Q: How does a small helical binder grip a site made of loops and strands, with exposed backbone to hydrogen-bond and only modest nonpolar patches to cover?

A: That is the problem posed by this Cyanovirin-N domain-containing protein from Aspergillus. Every structure and change in binding described here is computed, not measured.

Q: These are the starting sequences.

Target: MSFQDSACNIYLDSDPGDTDRKTSLSATCNNDQGTGMTSQLKLDEALGNQDGRFSWDGQNFSNTARNVRLGMEQREPVLHAELKNESGEYTGSDTQLGEHVGNVDGQLRWNS

Binder: QSKKAREEVNEFWSAVGAIQYMKDEEEKERLFRELLEKYAKYFSELDREQVLDWVERHFGKYLPRIRRFAKRVFRRYR

Predicted complex (target, then binder):
Amino acid sequence: MSFQDSACNIYLDSDPGDTDRKTSLSATCNNDQGTGMTSQLKLDEALGNQDGRFSWDGQNFSNTARNVRLGMEQREPVLHAELKNESGEYTGSDTQLGEHVGNVDGQLRWNS
Amino acid sequence: QSKKAREEVNEFWSAVGAIQYMKDEEEKERLFRELLEKYAKYFSELDREQVLDWVERHFGKYLPRIRRFAKRVFRRYR
């Protein structure tokens, strides 16, 4: 099940516009007892850039990204960024986080 | 979103967590209205959308009026 149905305060932490170029997803996720637990997930662990498009099972998309932001579209968390393609140009790309991220007992986890 | 705004929004959601399971829905609404008045100036567009979603899921009998209240407060701050 997608994490957003049992979470609140969903936002991106560590803006990739800084020198570290890391993007983390942060949320307060309800555990099995109903208590909200703050949890983070490093999106760069599983998300890459393939020719200007988000690529799952990749890594380090932030290194070639700009204007990274999160939106809620029809209550679905959607990651948006401009990603550098093979020509060196930045192109807009988005991906739905809910298909790849879940909540397991108050912790953000990658879905298998 | 500034560092201060992020801290204030985190504080908002912590306070919401403390009241979310209250059985007295009139008191829960009163406290929630106070939280909105205090923190709404710090909300981004993403924060406002998440608050409206939370309202839909956590209020029953009084949902229409709290929904209208939240939208009115948000208009004040765009």

Where do they meet?

A: On binder helix 1, Arg6, Asn10 and Trp13 gather around target Asn9, while Tyr21 reaches target Gly34. On helix 3, Leu46 and Gln50 meet the target around Ile10 and Met72, and Asp53 pairs with target Arg75. Each variant is compared with the parent, the best design so far.

Q: Will the binder swaps L46M and Q50N let it engage the target more strongly?

A: No, far less strongly, by prediction. Leu46 covers target Tyr11, Leu70, Gly71 and Met72, and Gln50 hydrogen-bonds to the backbone of target Asn9 and Ile10. The variant has no reliable placement. Asparagine may fall short of that backbone, though methionine could also contribute.

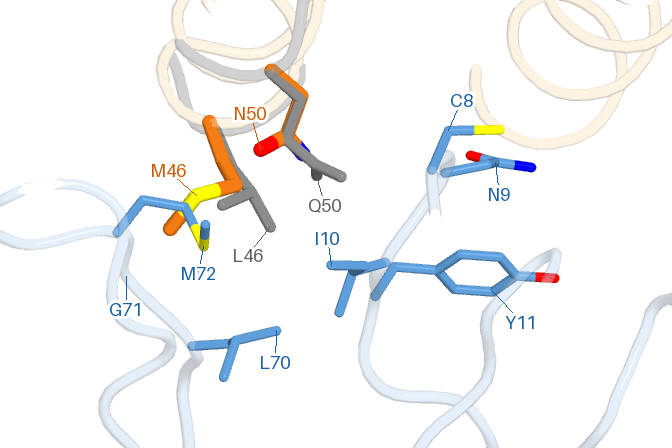
L46M and Q50N overlaid on the parent's pose near target Asn9, Ile10 and Met72, with old side chains gray, new ones orange and target residues blue. Dashes in these pictures mark polar contacts in a single prediction; only those that persist from model to model count as bonds in the text.

Q: Is Q50F with R57N harmful or helpful?

A: Very harmful, the predictions suggest. Phenylalanine's ring cannot make Gln50's hydrogen bonds, and Arg57 only grazes target Gln4, Asp5 and Ala7 here. No convincing complex emerges.

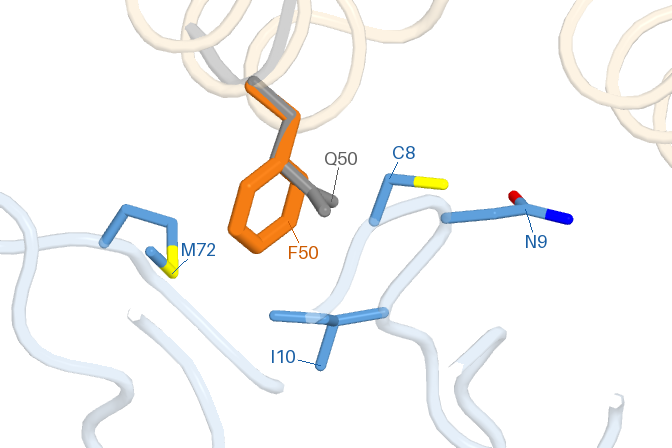
Q50F overlaid on the parent's pose by target Asn9, Ile10 and Met72.

Q: Does Y21K with E49R reduce binding?

A: No, it increases predicted binding. Lys21 gives up tyrosine's packing and backbone hydrogen bond at target Gly34, but Arg49 rests against target Met72, which Glu49 only brushes. Arginine's longer chain may cover methionine better, though neither swap is isolated. Both pass into the new parent.

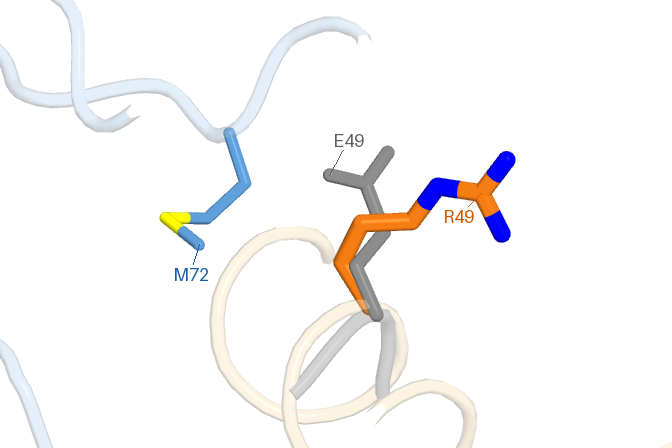
E49R beside target Met72.

Q: Will L46M with Q50R strengthen engagement?

A: No, it is expected to be far weaker, with no settled pose. Leu46's branched shape is lost over target Leu70 to Met72. Arginine's side chain donates hydrogen bonds but cannot accept them, so it may be a poor substitute for glutamine against backbone.

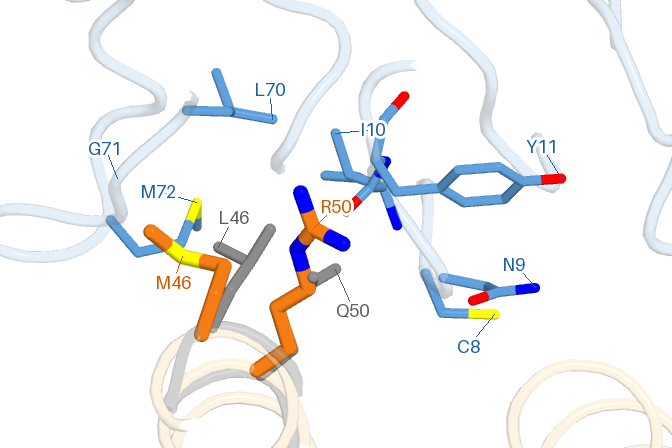
Q50R and L46M overlaid on the parent's pose near target Asn9, Ile10 and Met72.

Q: Do L46R and D53N harm or help?

A: They apparently do great harm to modelled binding, leaving the placement uncertain. One brings charge to Leu46's nonpolar contact, and the other removes the negative charge beside target Arg75. Either could be costly.

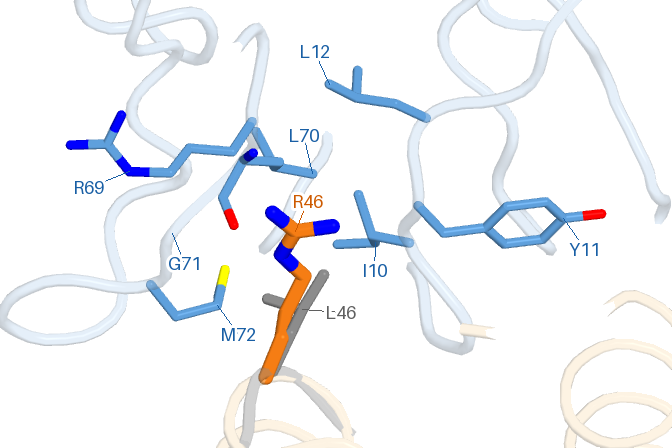
L46R overlaid on the parent's pose by target Leu70, Gly71 and Met72.

Q: Do N10D and L46A reduce binding?

A: Yes, sharply, in the prediction. Asn10 hydrogen-bonds to target Asn9, and aspartate lacks its donor group. Alanine is probably too small to cover Leu46's patch. The variant finds no dependable fit.

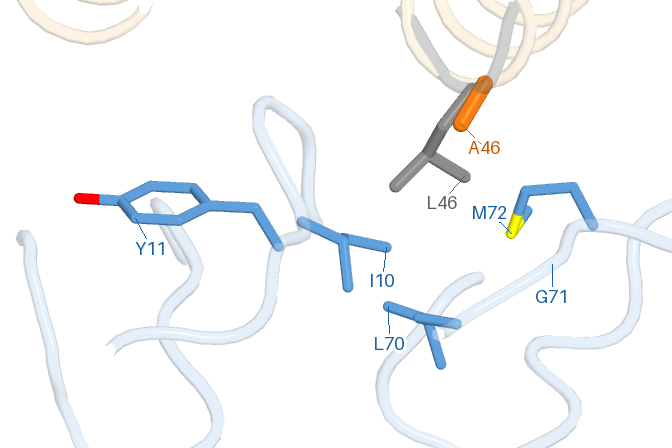
L46A overlaid on the parent's pose by target Leu70, Gly71 and Met72.

Q: Will K4E and I66T give a stronger grip?

A: No, the computed grip is weaker. Neither position, on helices 1 and 4, keeps in contact with the target before or after, so contacts don't explain it. Altered charge or packing within the binder might.

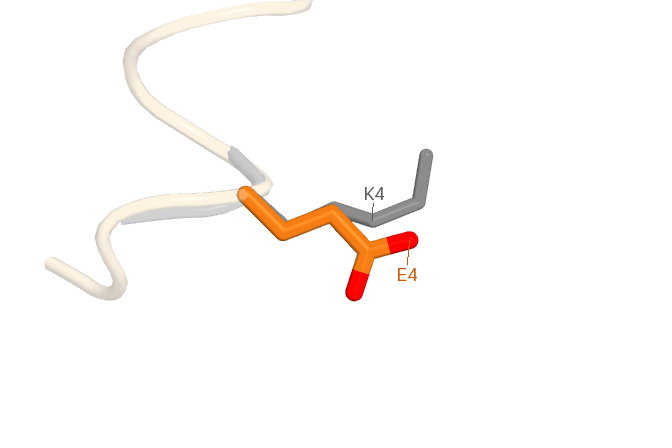
K4E, with no target residue near enough to draw.

Q: Is V9I with L46K harmful or helpful?

A: Very harmful, going by the model, which cannot place it convincingly. Val9 merely skims target Asn9, and isoleucine is a modest enlargement. Lysine's charge on the patch around target Leu70 is the likelier problem.

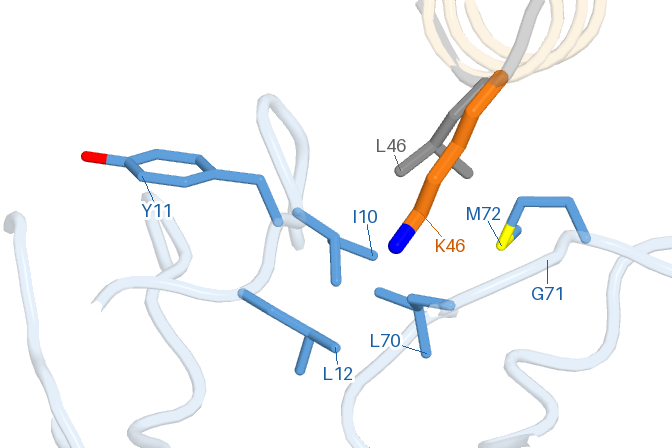
L46K overlaid on the parent's pose by target Leu70, Gly71 and Met72.

Q: Do D53E and R57E reduce binding?

A: Yes, predicted binding falls. Asp53 lies against target Arg75, and both new glutamates pack and form salt bridges there. However, Arg57 in this parent hydrogen-bonds to the backbone of target Asp5 and Ala7, and those bonds disappear. The added charge pairing seemingly fails to compensate.

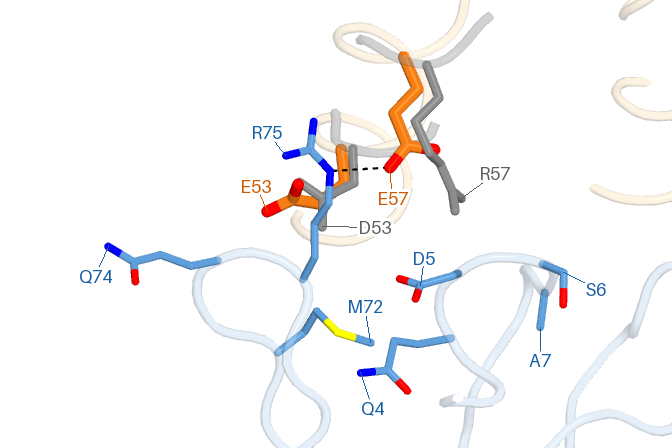
R57E and D53E near target Asp5, Ala7 and Arg75.

Q: Will N10D with D53R engage the target more strongly?

A: No, far less strongly, as modelled, and without a clear pose. Asn10's amide no longer faces target Asn9, and arginine at binder position 53 would be expected to repel target Arg75.

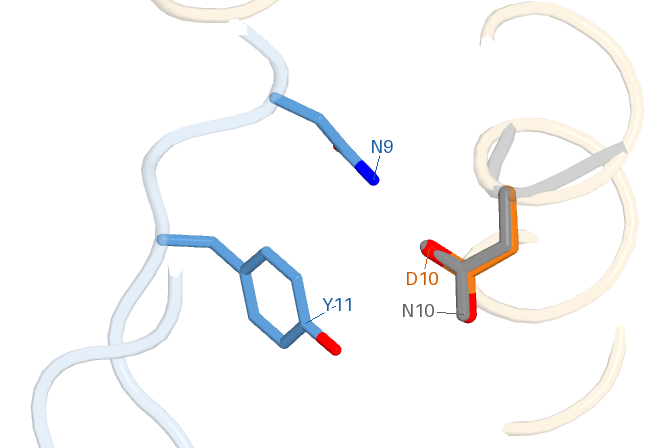
N10D overlaid on the parent's pose by target Asn9 and Tyr11.

Q: Are N10L and R49H harmful or helpful?

A: They are predicted to be very harmful. Leucine resembles Asn10 in size but cannot hydrogen-bond to target Asn9, and histidine may not reach over target Met72 as Arg49 does. How this variant would dock is unresolved.

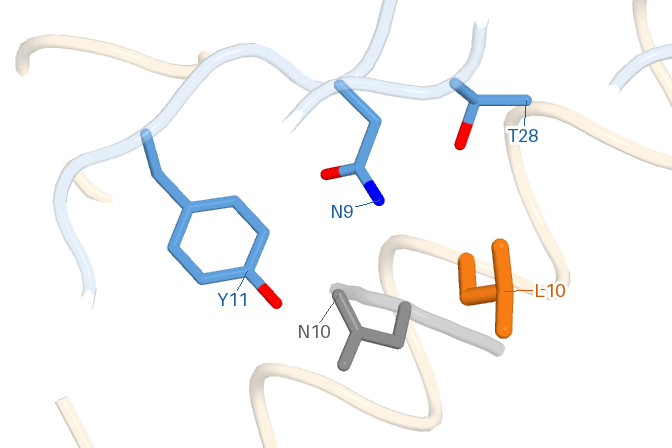
N10L near target Asn9, Tyr11 and Thr28.

Q: Does R6E with R49H reduce binding?

A: Yes, the computed loss is large, and no trustworthy pose remains. Arg6 hydrogen-bonds to target Asn9 and lies against target Tyr11, while glutamate is shorter and oppositely charged. Arg49 also leaves its place on target Met72, so the cause may be shared.

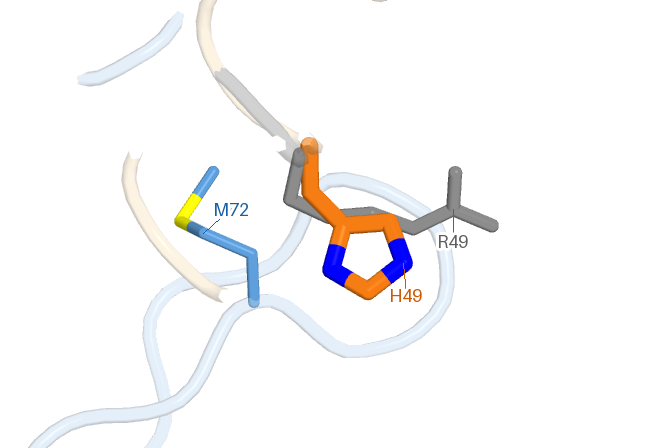
R49H overlaid on the parent's pose beside target Met72.

Q: Will L46V and R57K tighten the hold?

A: No, the predicted hold is far weaker. Val46 still touches target Leu70 and Met72 but loses Gly71. Lys57 keeps the backbone bond to target Asp5 but loses the one to Ala7. Even similar side chains seem to lack the reach or shape needed.

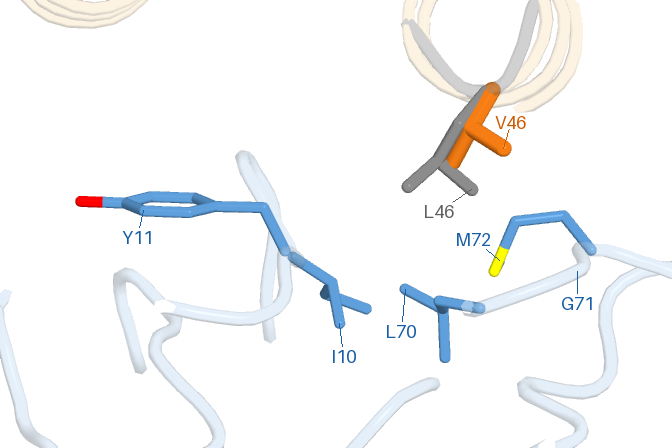
L46V by target Leu70, Gly71 and Met72.

Q: Do R6W and N10W harm or help?

A: They harm expected binding greatly, and no credible complex forms. Bulky rings replace two polar partners of target Asn9, probably crowding it and disrupting its hydrogen bonds.

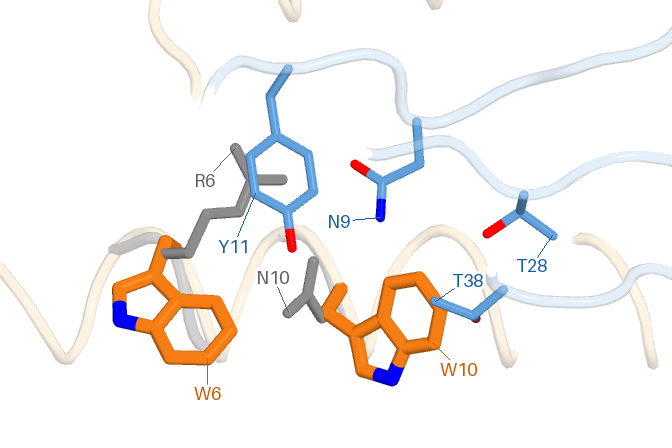
N10W and R6W overlaid on the parent's pose by target Asn9 and Tyr11.

Q: Does G17V with R78Q reduce binding?

A: No, modelled binding increases. Gly17 has no lasting target contact, whereas Val17 lightly touches target Cys8 and Gly36. Position 78, at the binder's tail, stays clear either way. Valine may fill a small gap or steady helix 1, but such light contact leaves the cause uncertain. Both swaps join the parent.

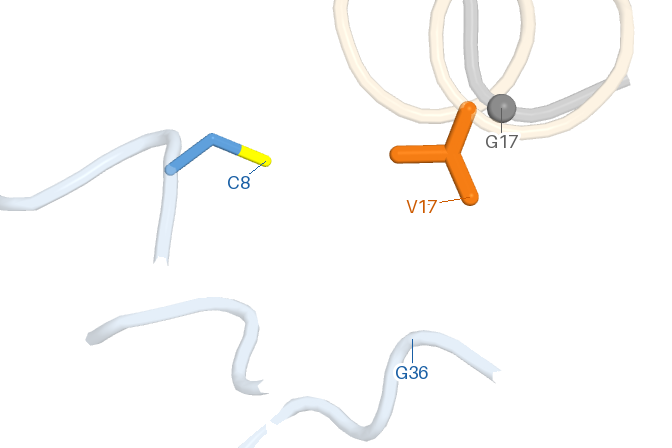
G17V near target Cys8 and Gly36.

Q: Will W13K and R49Y let the binder engage more strongly?

A: No, far less strongly, the model suggests, with its position in doubt. Trp13 lays a broad ring on target Cys8 and Asn9, which slender lysine probably cannot imitate. Tyrosine may also fit target Met72 less well than flexible Arg49.

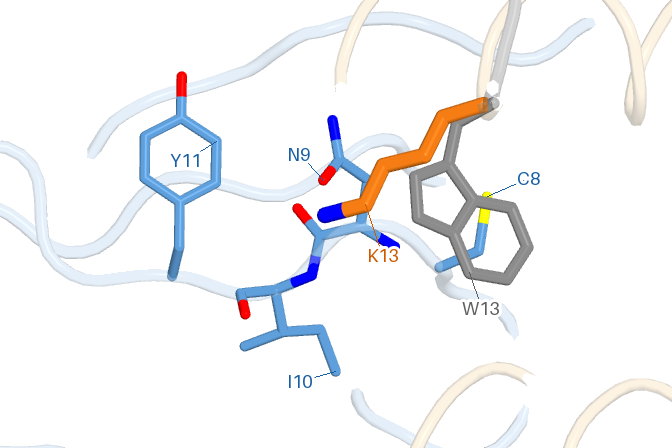
W13K overlaid on the parent's pose by target Cys8 and Asn9.

Q: Is W13R with D53I harmful or helpful?

A: Very harmful, apparently, with no firm pose predicted. Trp13's ring is gone from target Cys8 and Asn9, and isoleucine cannot make the salt bridge that Asp53 forms with target Arg75 in this parent.

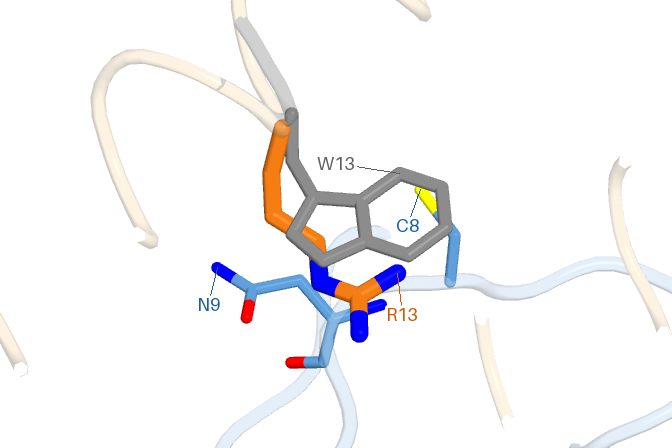
W13R overlaid on the parent's pose by target Cys8 and Asn9.

Q: Do R6F and W13L reduce binding?

A: Yes, predicted binding drops steeply, and the placement is unreliable. Phenylalanine might pack on target Tyr11 but cannot supply Arg6's hydrogen bond to target Asn9. Leucine offers less surface than Trp13.

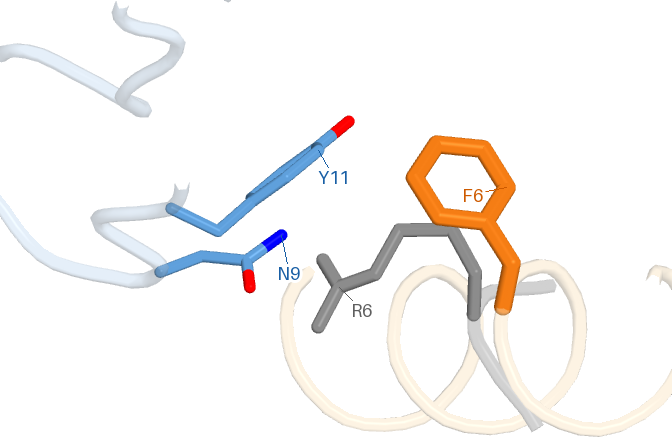
R6F overlaid on the parent's pose by target Asn9 and Tyr11.

Q: Which design is best overall?

A: The one carrying Y21K, E49R, G17V and R78Q, which has a confidently modelled interface and is predicted to bind better than the start.

Final binder: QSKKAREEVNEFWSAVVAIQKMKDEEEKERLFRELLEKYAKYFSELDRRQVLDWVERHFGKYLPRIRRFAKRVFRRYQ

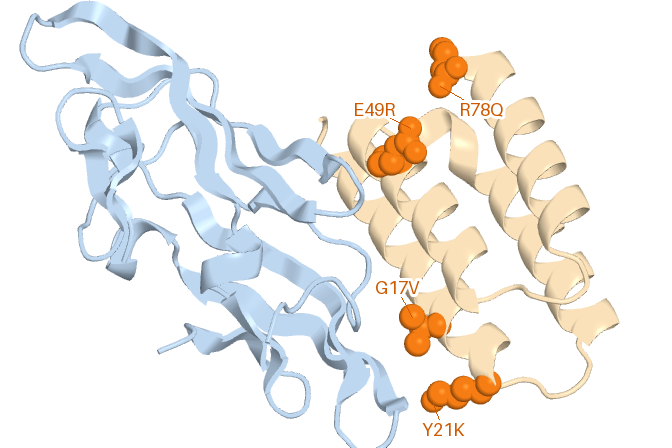
The final complex, with the target pale blue, the binder pale orange and side chains changed from the start as orange spheres.

Q: What does this target want from a binder?

A: On helix 1, the predictions favor hydrogen-bonding Arg6 and Asn10 at target Asn9, with Trp13's broad ring over target Cys8 and Asn9. A small nonpolar side chain at 17 may help.

On helix 3, they favor Leu46's shape over target Leu70 to Met72, long Arg49 on target Met72 and acidic Asp53 facing target Arg75. Gln50's amide bonds to the backbone of target Asn9 and Ile10, and Arg57 to that of target Asp5 and Ala7. Trp54 also rests on target Cys8, though it is never varied.

Because swaps come in pairs, each preference is an inference. Together the predictions argue against shrinking or charging Leu46, removing Trp13's ring, replacing the polar partners of target Asn9, or trading backbone hydrogen bonds for extra salt bridges.